# A minibinder for a KTSC domain-containing protein

Target, a KTSC domain-containing protein: MPSSVIRAWNYDEAEQRLDVTFVSGKRYSYHEVPPPVAEGMREAFSKGSYFNRRIRDHFAFTEHRRRTSLAE

Starting minibinder: MSERERLEMNDAGATLYIEFVHAGPNVEDRKGIARITMAYMKKFGAKSAREFFSGLSEKEADEAVRLFDEAVRLMQ

Folding the sequences together gives this model.
Amino acid sequence: MPSSVIRAWNYDEAEQRLDVTFVSGKRYSYHEVPPPVAEGMREAFSKGSYFNRRIRDHFAFTEHRRRTSLAE
Amino acid sequence: MSERERLEMNDAGATLYIEFVHAGPNVEDRKGIARITMAYMKKFGAKSAREFFSGLSEKEADEAVRLFDEAVRLMQ
């Protein structure tokens, strides 16, 4: 079942990096994600629930924040 | 609500909870996520934030409702 709140996701196997865009527009990269864990995203019935259980707080992440102004 | 709609609502609730957690103390991010949450609550016909987040564990649902309520208060 596709998630209405996870807008897009992609797994870079070479870098073991999971990139996620949420409906808010916010983008995150999750690091050192083993391929079996990323495959779980493809197979999950509820991707949001899977993500919350298996990915959130299990892997270091970087937020790709859009800058509002250079003066900030 | 149908069983399919409940599963979709639970997916949305889990995912918006993730966004609340990732926002941390950022007030503008939390307010933005709360606005999206209200839109999804309306979409699914959820009567309360507690219902919307009911697919989470009890602990996570408590936190999600608290974060949502706090963010809504900051909008006022």

All structures and effects on binding here are computed, not measured, and may be mistaken.

1. The binder swap Ile18Glu ranks far worse than the starting design. Ile18, on helix 1, lies against the target's Phe22, Phe51, Asn52 and Arg56, whereas the glutamate variant cannot be placed reliably on the target. A likely reason is the cost of stripping water from a carboxylate to set it among aromatic rings. The starting design remains the current lead.

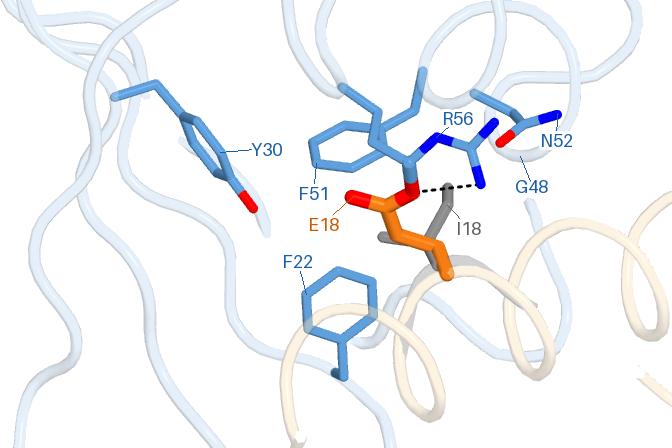
Ile18Glu, with the old side chain in gray, the new one in orange, and target residues including Phe22, Phe51, Asn52 and Arg56 in blue. In every panel, a dashed line is a polar contact in that particular model; the discussion ignores those that don't recur across predictions.

2. Glu19Phe, at the next binder position, is predicted to diminish binding greatly. Glu19 rests on the target's Phe22 and hydrogen bonds to its Ser24. A phenyl ring can neither form that bond nor supply a charge, and either loss could matter, but the variant yields no dependable model in which to examine them.

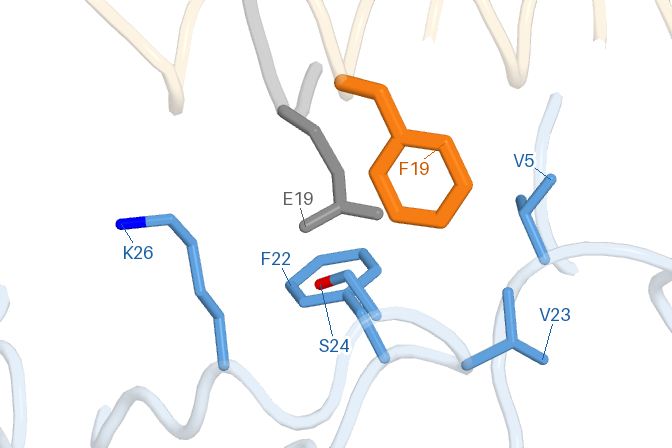
Glu19Phe beside target residues Phe22, Ser24 and Lys26.

3. With Glu19Gln, the modelled interface deteriorates sharply. Glutamine keeps both the contact with the target's Phe22 and the hydrogen bond to its Ser24, although binder Ile18 loses touch with that ring. Since the amide nearly matches the acid in shape, the negative charge may be what counts, perhaps through attraction to the target's nearby Lys26.

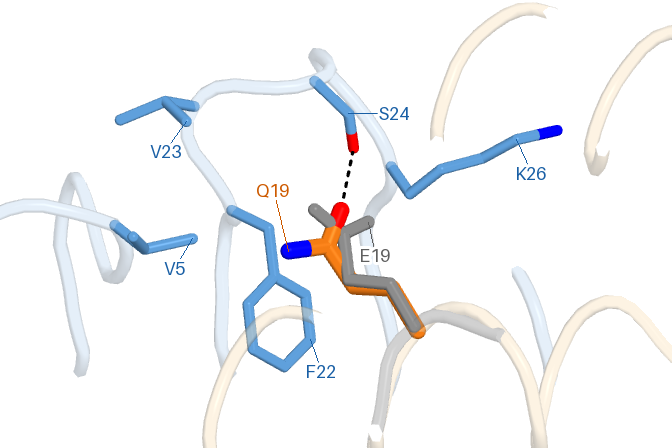
Glu19Gln with the target's Val5, Phe22, Ser24 and Lys26.

4. Ile18Thr is predicted to boost binding, and this variant becomes the current lead. Threonine gives up isoleucine's contact with the target's Phe22, stays against Phe51 and Arg56, and forms a hydrogen bond to Asn52. Binder Asp11 also gains a bond to the backbone of target Ser4. The site appears to suit a small branched side chain that offers a methyl group for packing and a hydroxyl for a polar partner.

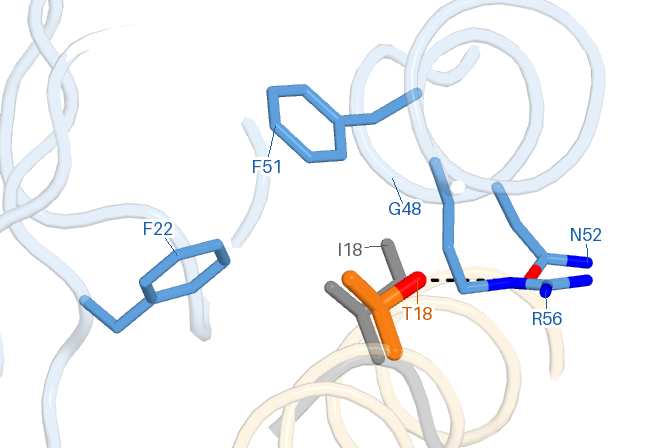
Ile18Thr among target residues Phe22, Phe51, Asn52 and Arg56.

5. On binder helix 2, Met41Ile is predicted to be harmless but no improvement, and it is not kept. Neither side chain makes lasting contact with the target. The bond from binder Asp11 to the backbone of target Ser4 disappears without evident cost, which suggests that it contributes little.

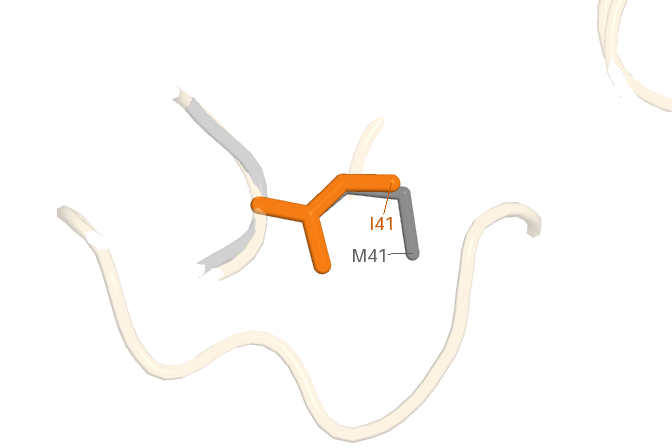
Met41Ile, with no target residue near enough to be drawn.

6. Leu16Lys is predicted to destabilize the complex severely. In the current lead, Leu16 of helix 1 meets the target's Val5, a simple pairing of aliphatic groups. With lysine, no convincing bound arrangement emerges. A charged amine is probably a poor substitute where the target presents hydrocarbon.

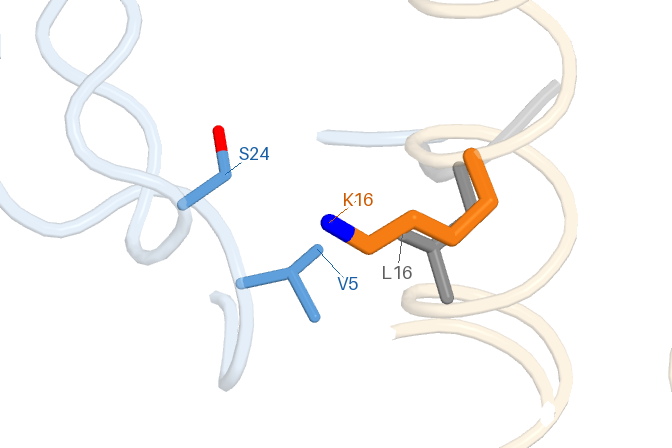
Leu16Lys near the target's Val5 and Ser24.

7. The Tyr17Met variant ranks better and takes over as the current lead, with Thr18 retained. Tyrosine and methionine alike only graze the target's Asn52 and Arg56 from helix 1. Elsewhere, binder His22 comes to rest on target Arg56, while the hydrogen bonds from binder Asp11 to target Ser4 and from binder Glu60 to target Asn52 are lost. A slimmer side chain may let its neighbors settle differently, but the contacts give no clear explanation.

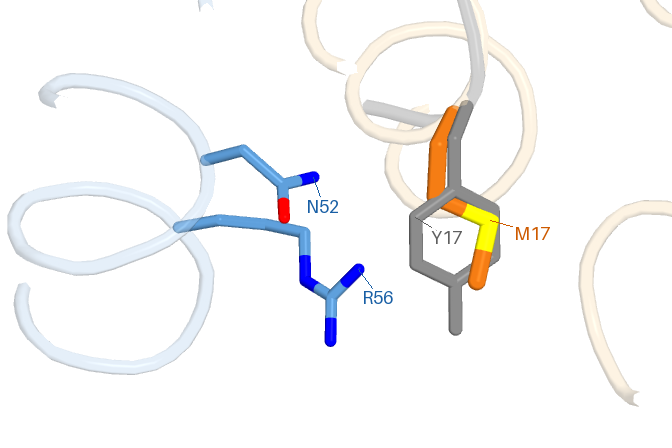
Tyr17Met alongside target residues Asn52 and Arg56.

8. Glu19Lys is predicted to be very harmful. It reverses the charge of the binder residue that engages the target's Phe22 and Ser24, and leaves the binder's placement uncertain. An aromatic ring, a neutral amide and a cation have now all fared badly here, strengthening the inference that the position calls for an acid.

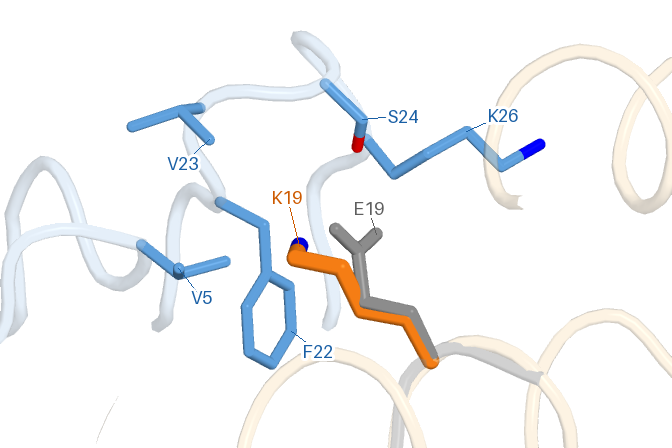
Glu19Lys, laid onto the earlier design's pose, with the target's Phe22, Ser24 and Lys26.

9. The modelled interface improves with Thr15Ala, which is carried forward in the current lead. Thr15 of helix 1 hydrogen bonds to the target's Ser3 and touches its Val5, Ile6 and Phe22; alanine reaches only Val5. In exchange, binder Asp11 gains a bond to the backbone of target Lys47, and binder Thr18 meets target Phe22. The smaller residue plausibly lets the helix seat more snugly, so that its neighbors gain more than it gives up.

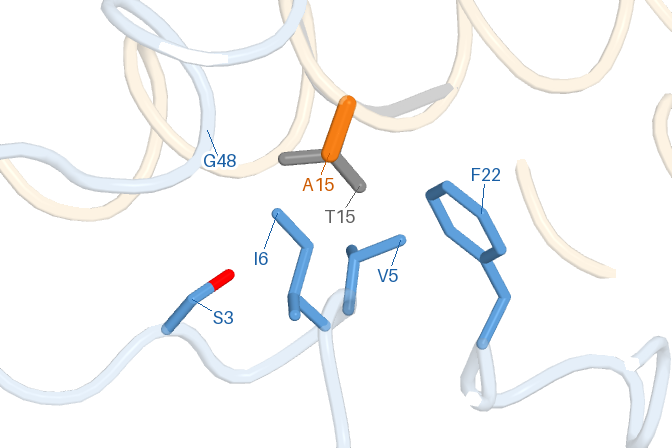
Thr15Ala with target residues Ser3, Val5, Ile6 and Phe22.

10. Ala14Asn ranks far worse than the current lead. The binder's alanine sits against the target's Ser49 and Asn52. Asparagine keeps these contacts, reaches target Gly48, and bonds to Asn52 through both side chain and backbone. However, binder Leu7, Glu8 and Asp11 all part from target Met1. The added bulk may lever the start of helix 1 out of place, outweighing the local gains.

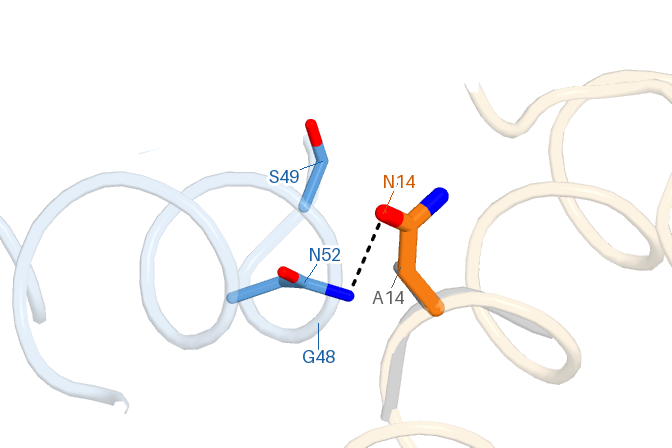
Ala14Asn beside the target's Gly48, Ser49 and Asn52.

11. Asp11Ser is predicted to diminish binding. From helix 1, the aspartate hydrogen bonds to the target's Ser3 and Ser46 and to the backbone of its Lys47 and Gly48. Serine keeps only the bonds to Ser46 and Gly48, and target Met1 trades binder Leu7 and Glu8 for Ala39 and Tyr40. A carboxylate can accept bonds from several donors at once, and a lone hydroxyl seems unable to tie these target loops together as well.

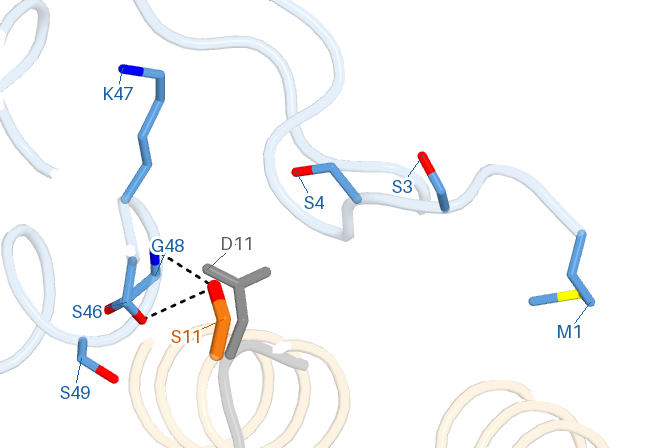
Asp11Ser among target residues Met1, Ser3, Ser46, Lys47 and Gly48.

12. With Asp29Ala, on binder helix 2, the design ranks worse. Asp29 forms salt bridges with the target's Lys26 and Arg65, while alanine merely brushes Lys26. The swap also removes a close approach to the like charge of target Glu63, but that relief apparently does not repay the lost ion pairs.

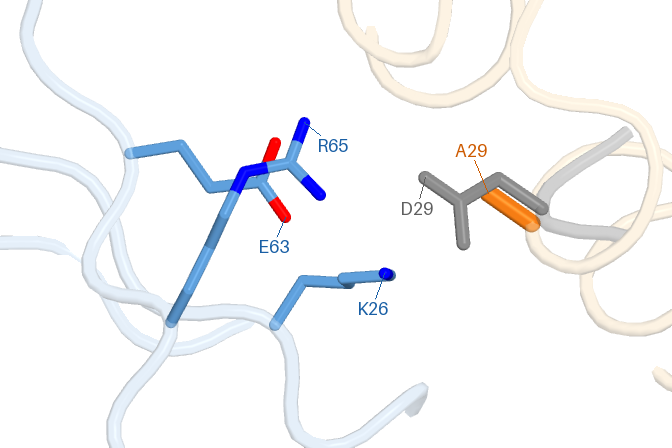
Asp29Ala with the target's Lys26, Glu63 and Arg65.

13. Thr18Trp is predicted to destabilize the complex markedly. The indole touches the target's Phe22, Phe51 and Arg56, as threonine does, but lacks the hydrogen bond to Asn52. Binder Leu7, Glu8 and Asp11 lose contact with target Met1, and binder Lys43 meets target Ser3. These distant changes suggest that the binder must shift to make room for the ring.

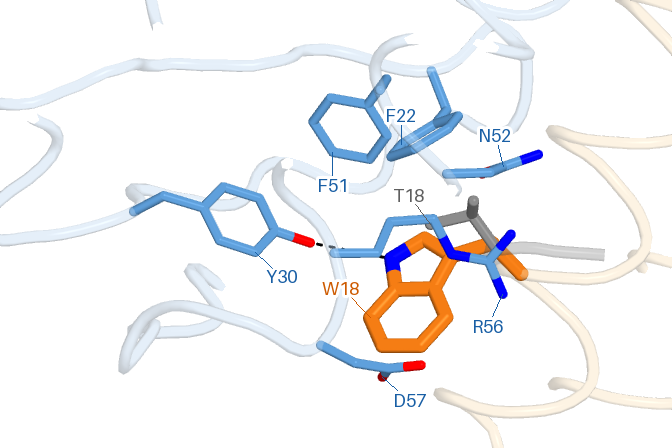
Thr18Trp among target residues Phe22, Phe51, Asn52 and Arg56.

14. Near the start of binder helix 1, Arg4Trp ranks about the same, so the current lead keeps its arginine. Both residues lie against the target's Met1, and tryptophan also reaches its Phe45. Binder Tyr40 gains a hydrogen bond to target Ser4, while binder Glu8 loses contact with Met1. Gains and losses at this edge of the interface may simply cancel.

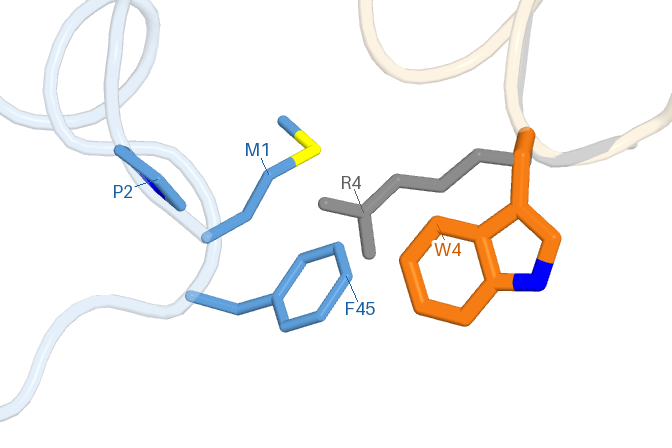
Arg4Trp near the target's Met1, Pro2 and Phe45.

15. Val21Leu is predicted to be harmful. Either side chain extends from helix 1 to the target's Arg56, but with leucine, binder His22 no longer touches that arginine. The longer residue finds no new partner and may disturb its neighbor's fit.

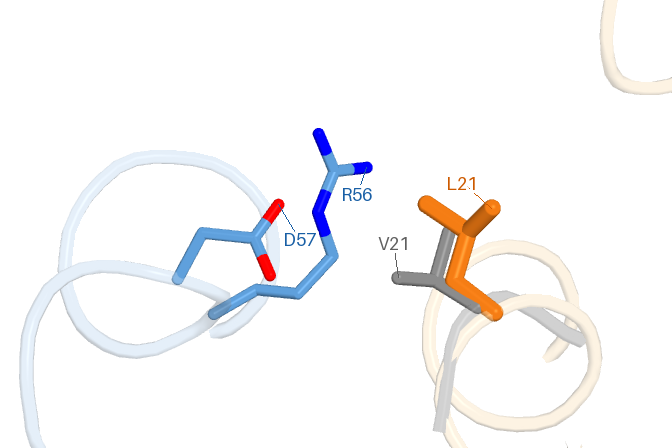
Val21Leu beside target residues Arg56 and Asp57.

16. The modelled interface deteriorates greatly with Thr18Glu. Glutamate stays against the target's Phe22, Phe51 and Arg56 and even forms a salt bridge with the arginine, but the hydrogen bond to target Asn52 is gone. Binder Glu8, Ala14 and His22 also separate from target Met1, Asn52 and Arg56, respectively. As with Ile18Glu, a charge beside aromatic rings probably costs more than an ion pair can recover.

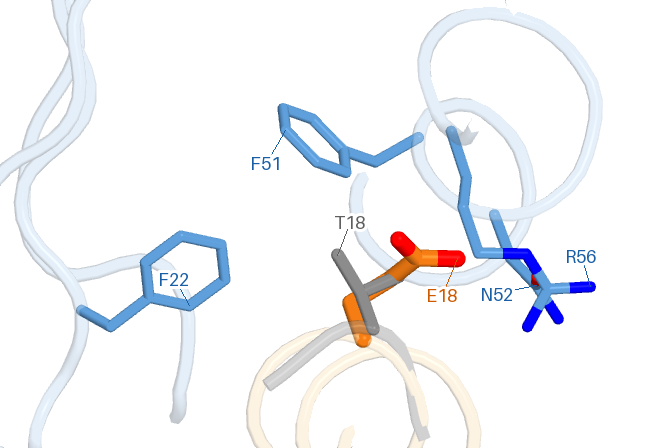
Thr18Glu with the target's Phe22, Phe51, Asn52 and Arg56.

The best design overall is Thr15Ala/Tyr17Met/Ile18Thr. It ranks far better than the starting design, and its interface is predicted with confidence.

Final sequence: MSERERLEMNDAGAALMTEFVHAGPNVEDRKGIARITMAYMKKFGAKSAREFFSGLSEKEADEAVRLFDEAVRLMQ

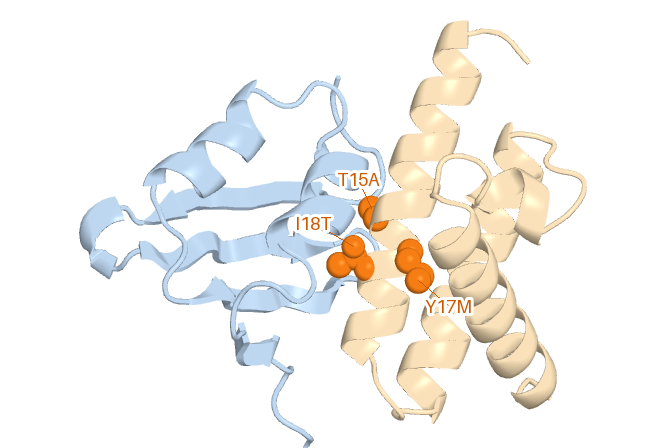
The whole final complex, with the target in pale blue, the binder in pale orange, and the side chains of Thr15Ala/Tyr17Met/Ile18Thr as orange spheres.

The predictions favor a binder whose first helix presents small side chains at the center of the interface: alanine at positions 14 and 15, and threonine at 18, where it can both touch the target's Phe22 and Phe51 and bond to its Asn52. Around these, the preferred binder residues are leucine at 16 against target Val5, valine at 21 against target Arg56, and methionine over tyrosine at 17. Binder His22, Ile36, Tyr40 and Glu60 also meet the target, though no swap tests them.

The models also favor acids where the target offers hydrogen bond donors or cations: binder Asp11 for the target's Ser3 and its loop from Ser46 to Gly48, binder Glu19 for target Ser24, and binder Asp29 for target Lys26 and Arg65. They disfavor removing these acids, placing lysine at binder position 16 or glutamate at 18, and adding bulk at 14, 18 or 21, while the swaps at 4 and 41 make little difference. On this target, a new local contact seems worth having only if the rest of the helix stays seated.